The target is a PASTA domain-containing protein from an unclassified Pseudonocardia, and the sequence used here may be a single domain of it. The site is a helical surface with its neighboring loops, and the binder is a 120-residue nanobody, numbered sequentially along its chain.

Target sequence: MAEPTPIAAAPVATSWTMPNLVGTGLQDAQDAIQTLTSYGIAITKSHDATGAGRRQILDRDWKVCDQNVSPGATITSGTLIDFGAAKLSESC

Starting nanobody: EVQLAESGGGLVEPGGSLRLSCAASGRDFEISSAGWGRQAPGKQRELVATIAYSGFAYYVDSVKGRFTISRDNAKNTVYLQMNSLKPEDTAVYYCNALWRLSDRNKKFSWGQGTQVTVSS

Folding the sequences together gives this model.
Amino acid sequence: MAEPTPIAAAPVATSWTMPNLVGTGLQDAQDAIQTLTSYGIAITKSHDATGAGRRQILDRDWKVCDQNVSPGATITSGTLIDFGAAKLSESC
Amino acid sequence: EVQLAESGGGLVEPGGSLRLSCAASGRDFEISSAGWGRQAPGKQRELVATIAYSGFAYYVDSVKGRFTISRDNAKNTVYLQMNSLKPEDTAVYYCNALWRLSDRNKKFSWGQGTQVTVSS
């Protein structure tokens, strides 16, 4: 039996408040945004905060050093969220 | 598939406490991130708190210091301890979870909700 997909699950908000995710793992940060927005923001971006241009292939290997949207700011489904990241062993 | 079952709701006086539980069940799944939302009559569902797999928690300002989210990964259960309850906290509380069956198969689900009523 397939899980019932709520076609009209209770209405979800169309805007949310950006949390402070600096210091969390990159995977946790993306998951938090997805959960907070009920997939209203399904995709976040990242970049190498050290400037070395490395791609974040496995989010669990990286931690968040900065975020382009300040904590407390309003975010919506159209907001581009971009985390600067470094490897777990590196300093931000 | 994962089913989320909330419990622990009820009627409580202002200043009282309740502890909500959300049990996840299914076959061959892992909960990545989870949270609680609530919906008061005539209002949109709003976020209350989220918790990452690592235990990192986020709260909306209106519940900070009063509510605590936690999880027991061995039991696939998420909790919301609600203290110092106010009439404004009256709502149906819904558990949600971001869960996966495999690396590429990640899904988001809501539970059916549990009523919390704070009134004298």

Every structure and every judgment of binding here comes from prediction, and none has been measured.

In the starting model, the nanobody's S33, T50, A52, S54, L98 and K106 meet a helical stretch of the target that presents D28, D31, Q34 and T35. The binder's F56 and Y58 cover the target loop from T17 to T24, while its F108 reaches target S38 and Y39. Each variant is built on the current lead, initially this starting design, and compared with it.

The first variant carries L98Y in CDR3, where the leucine rests against the target's D31, Q34 and Y39. The predicted effect on affinity is detrimental, and the leucine stays. No reliable bound arrangement emerges for the variant, so its contacts cannot be read, but a rigid aromatic ring may be too large for the space beside the helix.

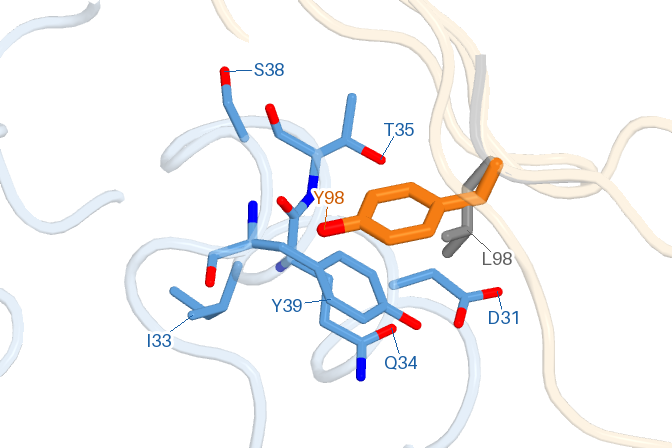
L98Y laid onto the earlier pose near target D31, Q34 and Y39, with the old side chain in gray, the new in orange and target residues in blue. Here and below, any dashes link polar atoms that lie close in one sampled model; the discussion ignores those that don't recur across predictions.

The next variant combines S33T, Y53P and L98E. In CDR1, S33 contacts target D31 and hydrogen-bonds to T35; in CDR2, Y53 only grazes target D28; and L98 lies against target D31, Q34 and Y39. The prediction reads as a probable loss in affinity, and the mutations are dropped. The binding pose is uncertain. A glutamate beside the target's acidic D31 is a plausible liability, although its effect cannot be separated from the other changes.

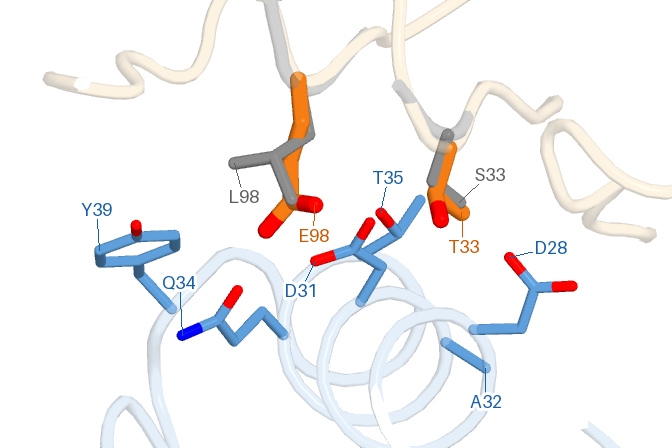
L98E and S33T laid onto the earlier pose, with target D31, Q34, T35 and Y39.

N96D, F108K and S109A all fall in CDR3. N96 lightly brushes target T35, F108 lies across target T35, S38 and Y39, and S109 hydrogen-bonds to target E3. This variant's modelled affinity seems lower than that of the current lead, which is retained. It settles into no dependable pose. Trading a broad aromatic contact for a flexible, charged lysine could be costly, but any of the three mutations may contribute.

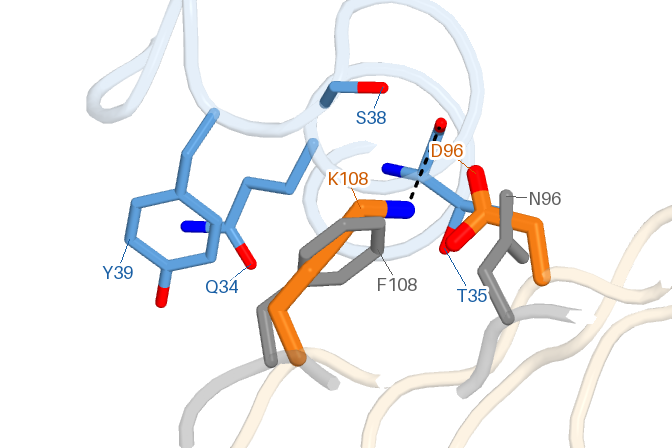
F108K and N96D beside target Q34, T35, S38 and Y39.

Y58T replaces a CDR2 tyrosine that leans on target P19 and hydrogen-bonds to the backbone of T17. The expected effect on affinity is unfavorable, so the tyrosine remains. The variant cannot be placed on the target with confidence. Aromatic rings pair well with proline, and threonine, although it keeps a hydroxyl, is probably too short to reach this loop.

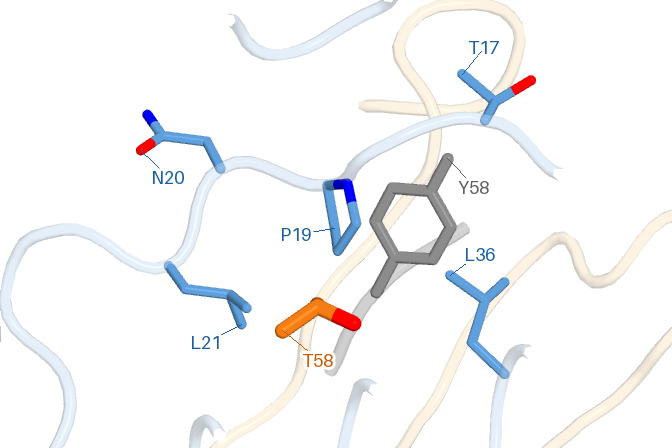
Y58T with target T17, P19, N20, L21 and L36.

Y53R exchanges the CDR2 tyrosine that grazes target D28 for arginine. The computed result is a probable gain in affinity, and the variant becomes the current lead. The arginine itself also makes only glancing contact with D28, but the surrounding interface shifts. Binder S32, Y58 and R100 gain packing against target D31, T17 and Q27, respectively, while S33 loses its hydrogen bond to target T35, and A52 and S54 loosen their hold on target D28. A positive charge may suit this acidic surface, though the direct contacts do not explain the gain.

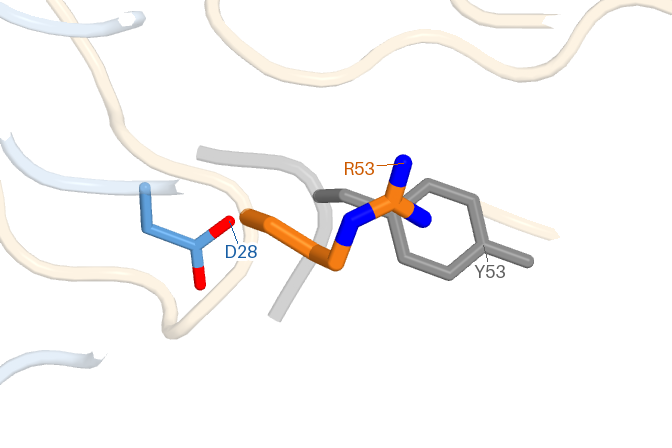
Y53R beside target D28.

S54P, Y58F and L98I are introduced together. In the current lead, S54 has no persistent partner, Y58 contacts target T17, P19 and L36 with a hydrogen bond to T17, and L98 meets target D31 and Y39. Predicted affinity appears higher, and all three mutations are carried forward. F58 keeps the contact with target P19, I98 keeps the leucine's partners, and P54 makes no lasting contact. Elsewhere, binder S33 recovers its hydrogen bond to target T35, and binder D103 reaches target L58. Proline and the β-branched isoleucine may restrain their loops usefully, but this variant cannot apportion the credit.

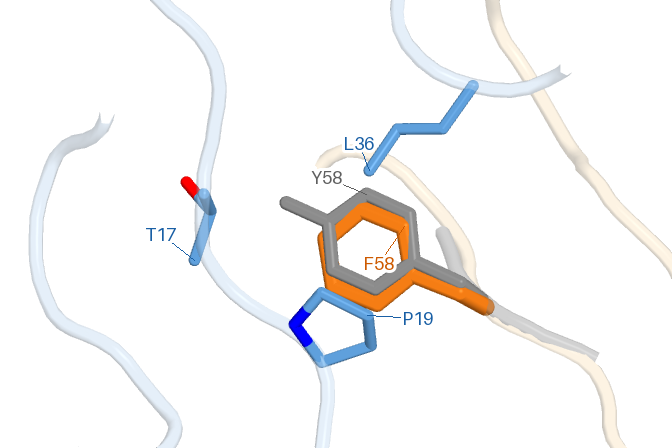
Y58F with target T17, P19 and L36.

R100Y alters a CDR3 arginine that lies against target Q27 and forms a salt bridge with D31. The modelled effect on affinity is detrimental, and the arginine is kept. Tyrosine touches both residues and hydrogen-bonds to D31, and binder P54 gains contact with target D28. However, binder R53 and D103 lose their hydrogen bonds to target Q27, and D103 leaves target L58. A neutral hydrogen bond seems an incomplete substitute for the charge pair.

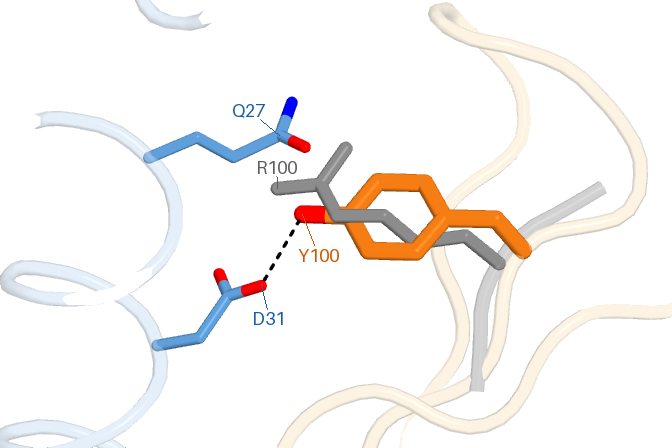
R100Y with target Q27 and D31.

Another variant joins R53E, N96S and I98F. By now R53 hydrogen-bonds to target Q27 and forms a salt bridge with D28, N96 skims target T35 and S38, and I98 sits against target D31 and Y39. The prediction points to a large loss in affinity, leaving the current lead in place. No trustworthy pose is found. Charge reversal beside target D28 and crowding at binder position 98 are both reasonable suspects.

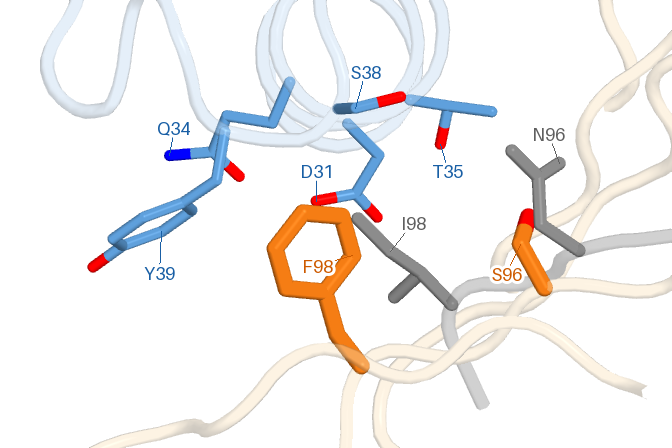
I98F and N96S among target D31, Q34, T35, S38 and Y39.

F56L changes a CDR2 phenylalanine that, in the current lead, only brushes target N20. Computed affinity seems about the same, and the mutation is not adopted. Leucine makes contact with target T24, while binder S32 loses its packing against target D31, and R53 loses its hydrogen bond to target Q27 and its salt bridge with D28. The new contact may offset those losses, or they may matter little in this setting.

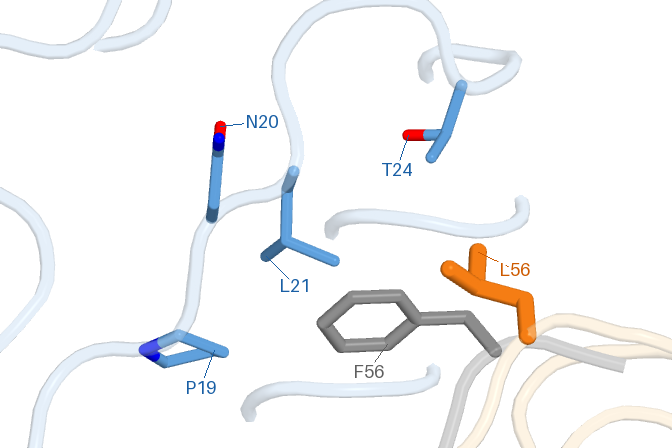
F56L near target P19, N20, L21 and T24.

S33N, F58T and N96Q span all three CDRs. S33 fits against target D31 and T35 and hydrogen-bonds to the latter, F58 rests on target P19, and N96 lies at the fringe of target T35 and S38. The predicted effect on affinity is strongly detrimental, and none is kept. With no credible pose, the cause must be inferred. Threonine again removes the ring at binder position 58, a change already unfavorable alone, and the larger amides may crowd the target around T35.

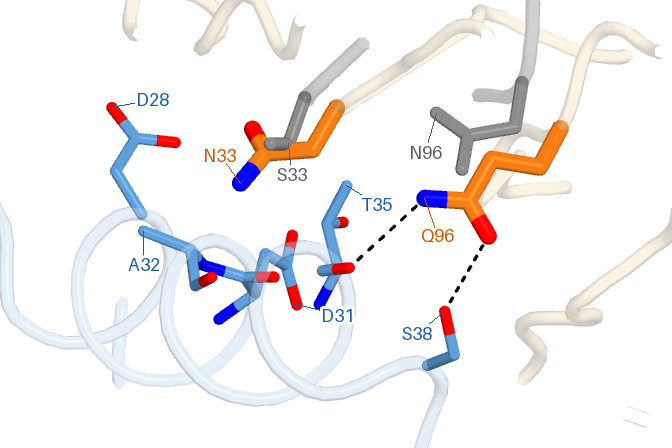
S33N and N96Q with target D31, A32, T35 and S38.

A52T enlarges a CDR2 alanine in marginal contact with target D28 and A32. The model suggests a probable gain in affinity, and this variant becomes the current lead. Threonine only lightly touches target L21 and A32. Nearby, binder P54 settles against target D28, while R53 gives up its hydrogen bond to target Q27. The benefit may come from a small adjustment of the loop, since the threonine's own contacts hardly account for it.

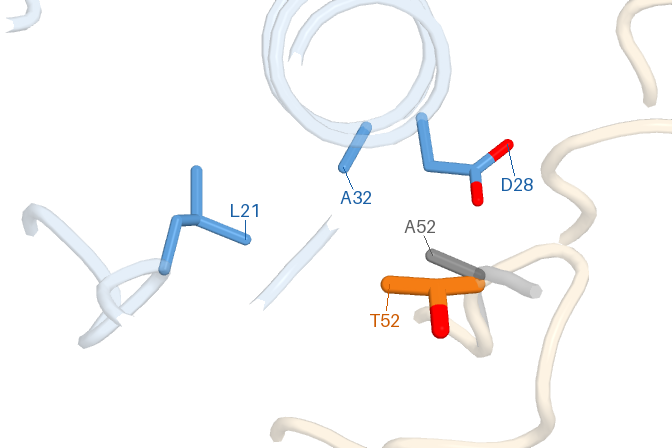
A52T with target L21, D28 and A32.

I98F is now made alone, replacing the isoleucine that meets target D31 and Y39. Predicted affinity appears far lower than that of the current lead, so isoleucine stays. The complex has no well-defined pose. Taken with L98Y, this suggests that the position cannot accommodate an aromatic ring, with or without a hydroxyl.

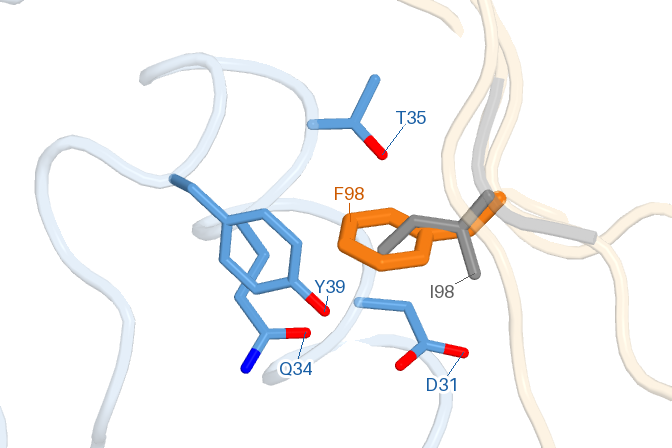
I98F beside target D31, Q34, T35 and Y39.

R104G removes a CDR3 side chain that just reaches target I57. The expected effect on affinity is detrimental, and the arginine is retained. Glycine has no stable contact, and its neighbor D103 loses both its hydrogen bond to target Q27 and its packing and salt bridge with target R60. Added backbone freedom probably unsettles the loop, which would explain how a residue with so little contact can matter.

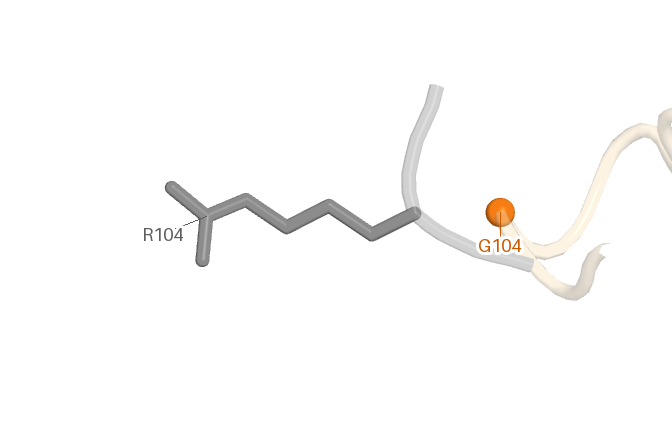
R104G with the old binder laid onto the new pose, and no target residue near enough to be drawn.

P54S restores the original serine in CDR2, where proline now presses against target D28. The computed outcome is a probable loss in affinity, and proline remains. Serine scarcely reaches D28, and binder F56 loses contact with target T24. This reversal isolates a contribution from proline in the current lead, perhaps through both direct packing and a stiffer loop.

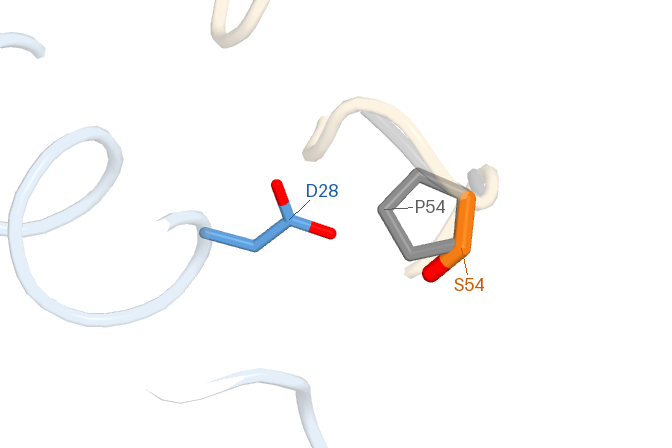
P54S beside target D28.

R100E reverses the charge of the CDR3 arginine that contacts target Q27 and pairs with D31. Modelled affinity seems much lower, and the current lead is unchanged. Glutamate forms a salt bridge with target R60 instead, but the binder's R53 and R104 also end up near that positive residue. Although I98 gains contact with target Q34, binder S33, T50 and R53 lose packing against target T35, L36 and D28, respectively. The new charge pair apparently cannot make up for the lost one and a poorer fit along the helix.

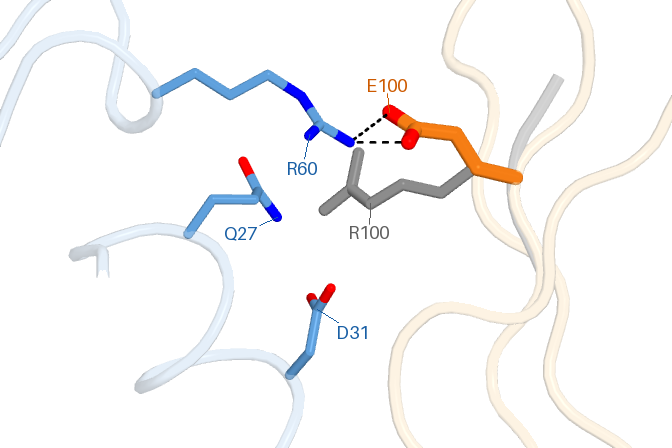
R100E with target Q27, D31 and R60.

I98V shortens the CDR3 side chain lying against target D31 and Y39. No real effect on affinity is expected, and the current lead keeps isoleucine. Valine contacts target D31 and T35, while binder F108 loses its own contact with T35. The position seems to accept a smaller branched aliphatic residue more readily than an aromatic one.

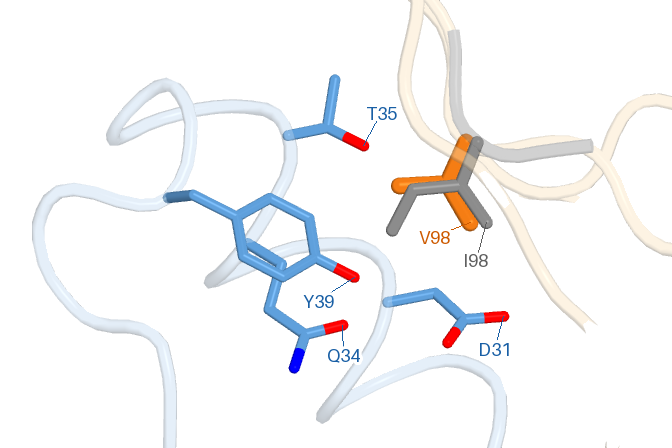
I98V among target D31, Q34, T35 and Y39.

I98L, D103S and K106N are combined in CDR3. I98 contacts target D31 and Y39, D103 hydrogen-bonds to target Q27 and pairs with R60, and K106 forms a salt bridge with target D31 and a hydrogen bond to Q34. The prediction reads as a large loss in affinity, and the variant is set aside. Leucine keeps the isoleucine's partners, but S103 only grazes target Q27, and N106 hydrogen-bonds to target Y39 instead. Binder R53 and R100 now lie near the like charge of target R60. Loss of the salt bridges is the likeliest cause, although neither is tested alone.

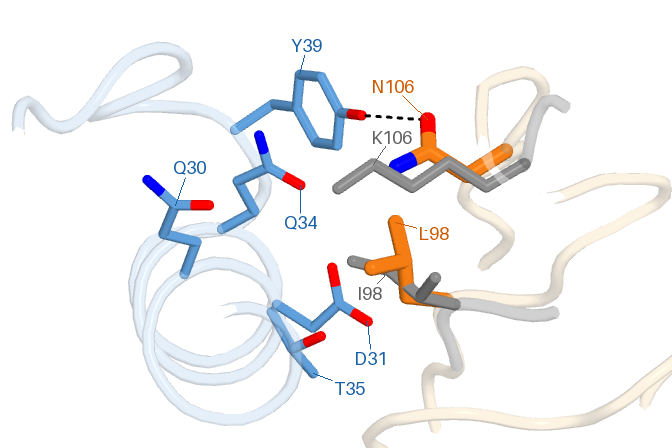
I98L and K106N with target Q30, D31, Q34, T35 and Y39.

The best design overall carries A52T, Y53R, S54P, Y58F and L98I. It is predicted to bind far better than the starting nanobody, and its interface is modelled with confidence.

Final nanobody: EVQLAESGGGLVEPGGSLRLSCAASGRDFEISSAGWGRQAPGKQRELVATITRPGFAFYVDSVKGRFTISRDNAKNTVYLQMNSLKPEDTAVYYCNAIWRLSDRNKKFSWGQGTQVTVSS

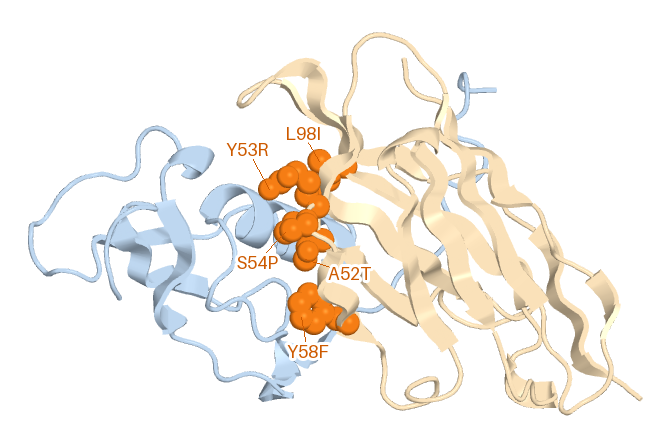
The whole final complex, with the target in pale blue, the binder in pale orange and the side chains that differ from the start as orange spheres.

The predictions favor a binder that complements the charges of the target's helical surface. Binder R100 and K106 pair with target D31, binder R53 with target D28, and binder D103 with target R60. Next to these, position 98 is best served by a branched aliphatic residue such as isoleucine or valine. The small S33 hydrogen-bonds to target T35, and F108 covers target T35, S38 and Y39, although both were changed only alongside other mutations. Framework residues Q44, R45 and L47, never varied, extend the interface to target P11 through A13 and to L36.

In the binder's CDR2, the predictions favor threonine at 52, proline at 54 and an aromatic ring at 58 against target P19, while position 56 accepts phenylalanine or leucine. They disfavor aromatic residues at 98, threonine at 58, glycine at 104, and tyrosine or especially glutamate at 100. Combinations that put acidic residues beside target D28 or D31, or that strip CDR3 of its salt bridges, are also expected to weaken binding.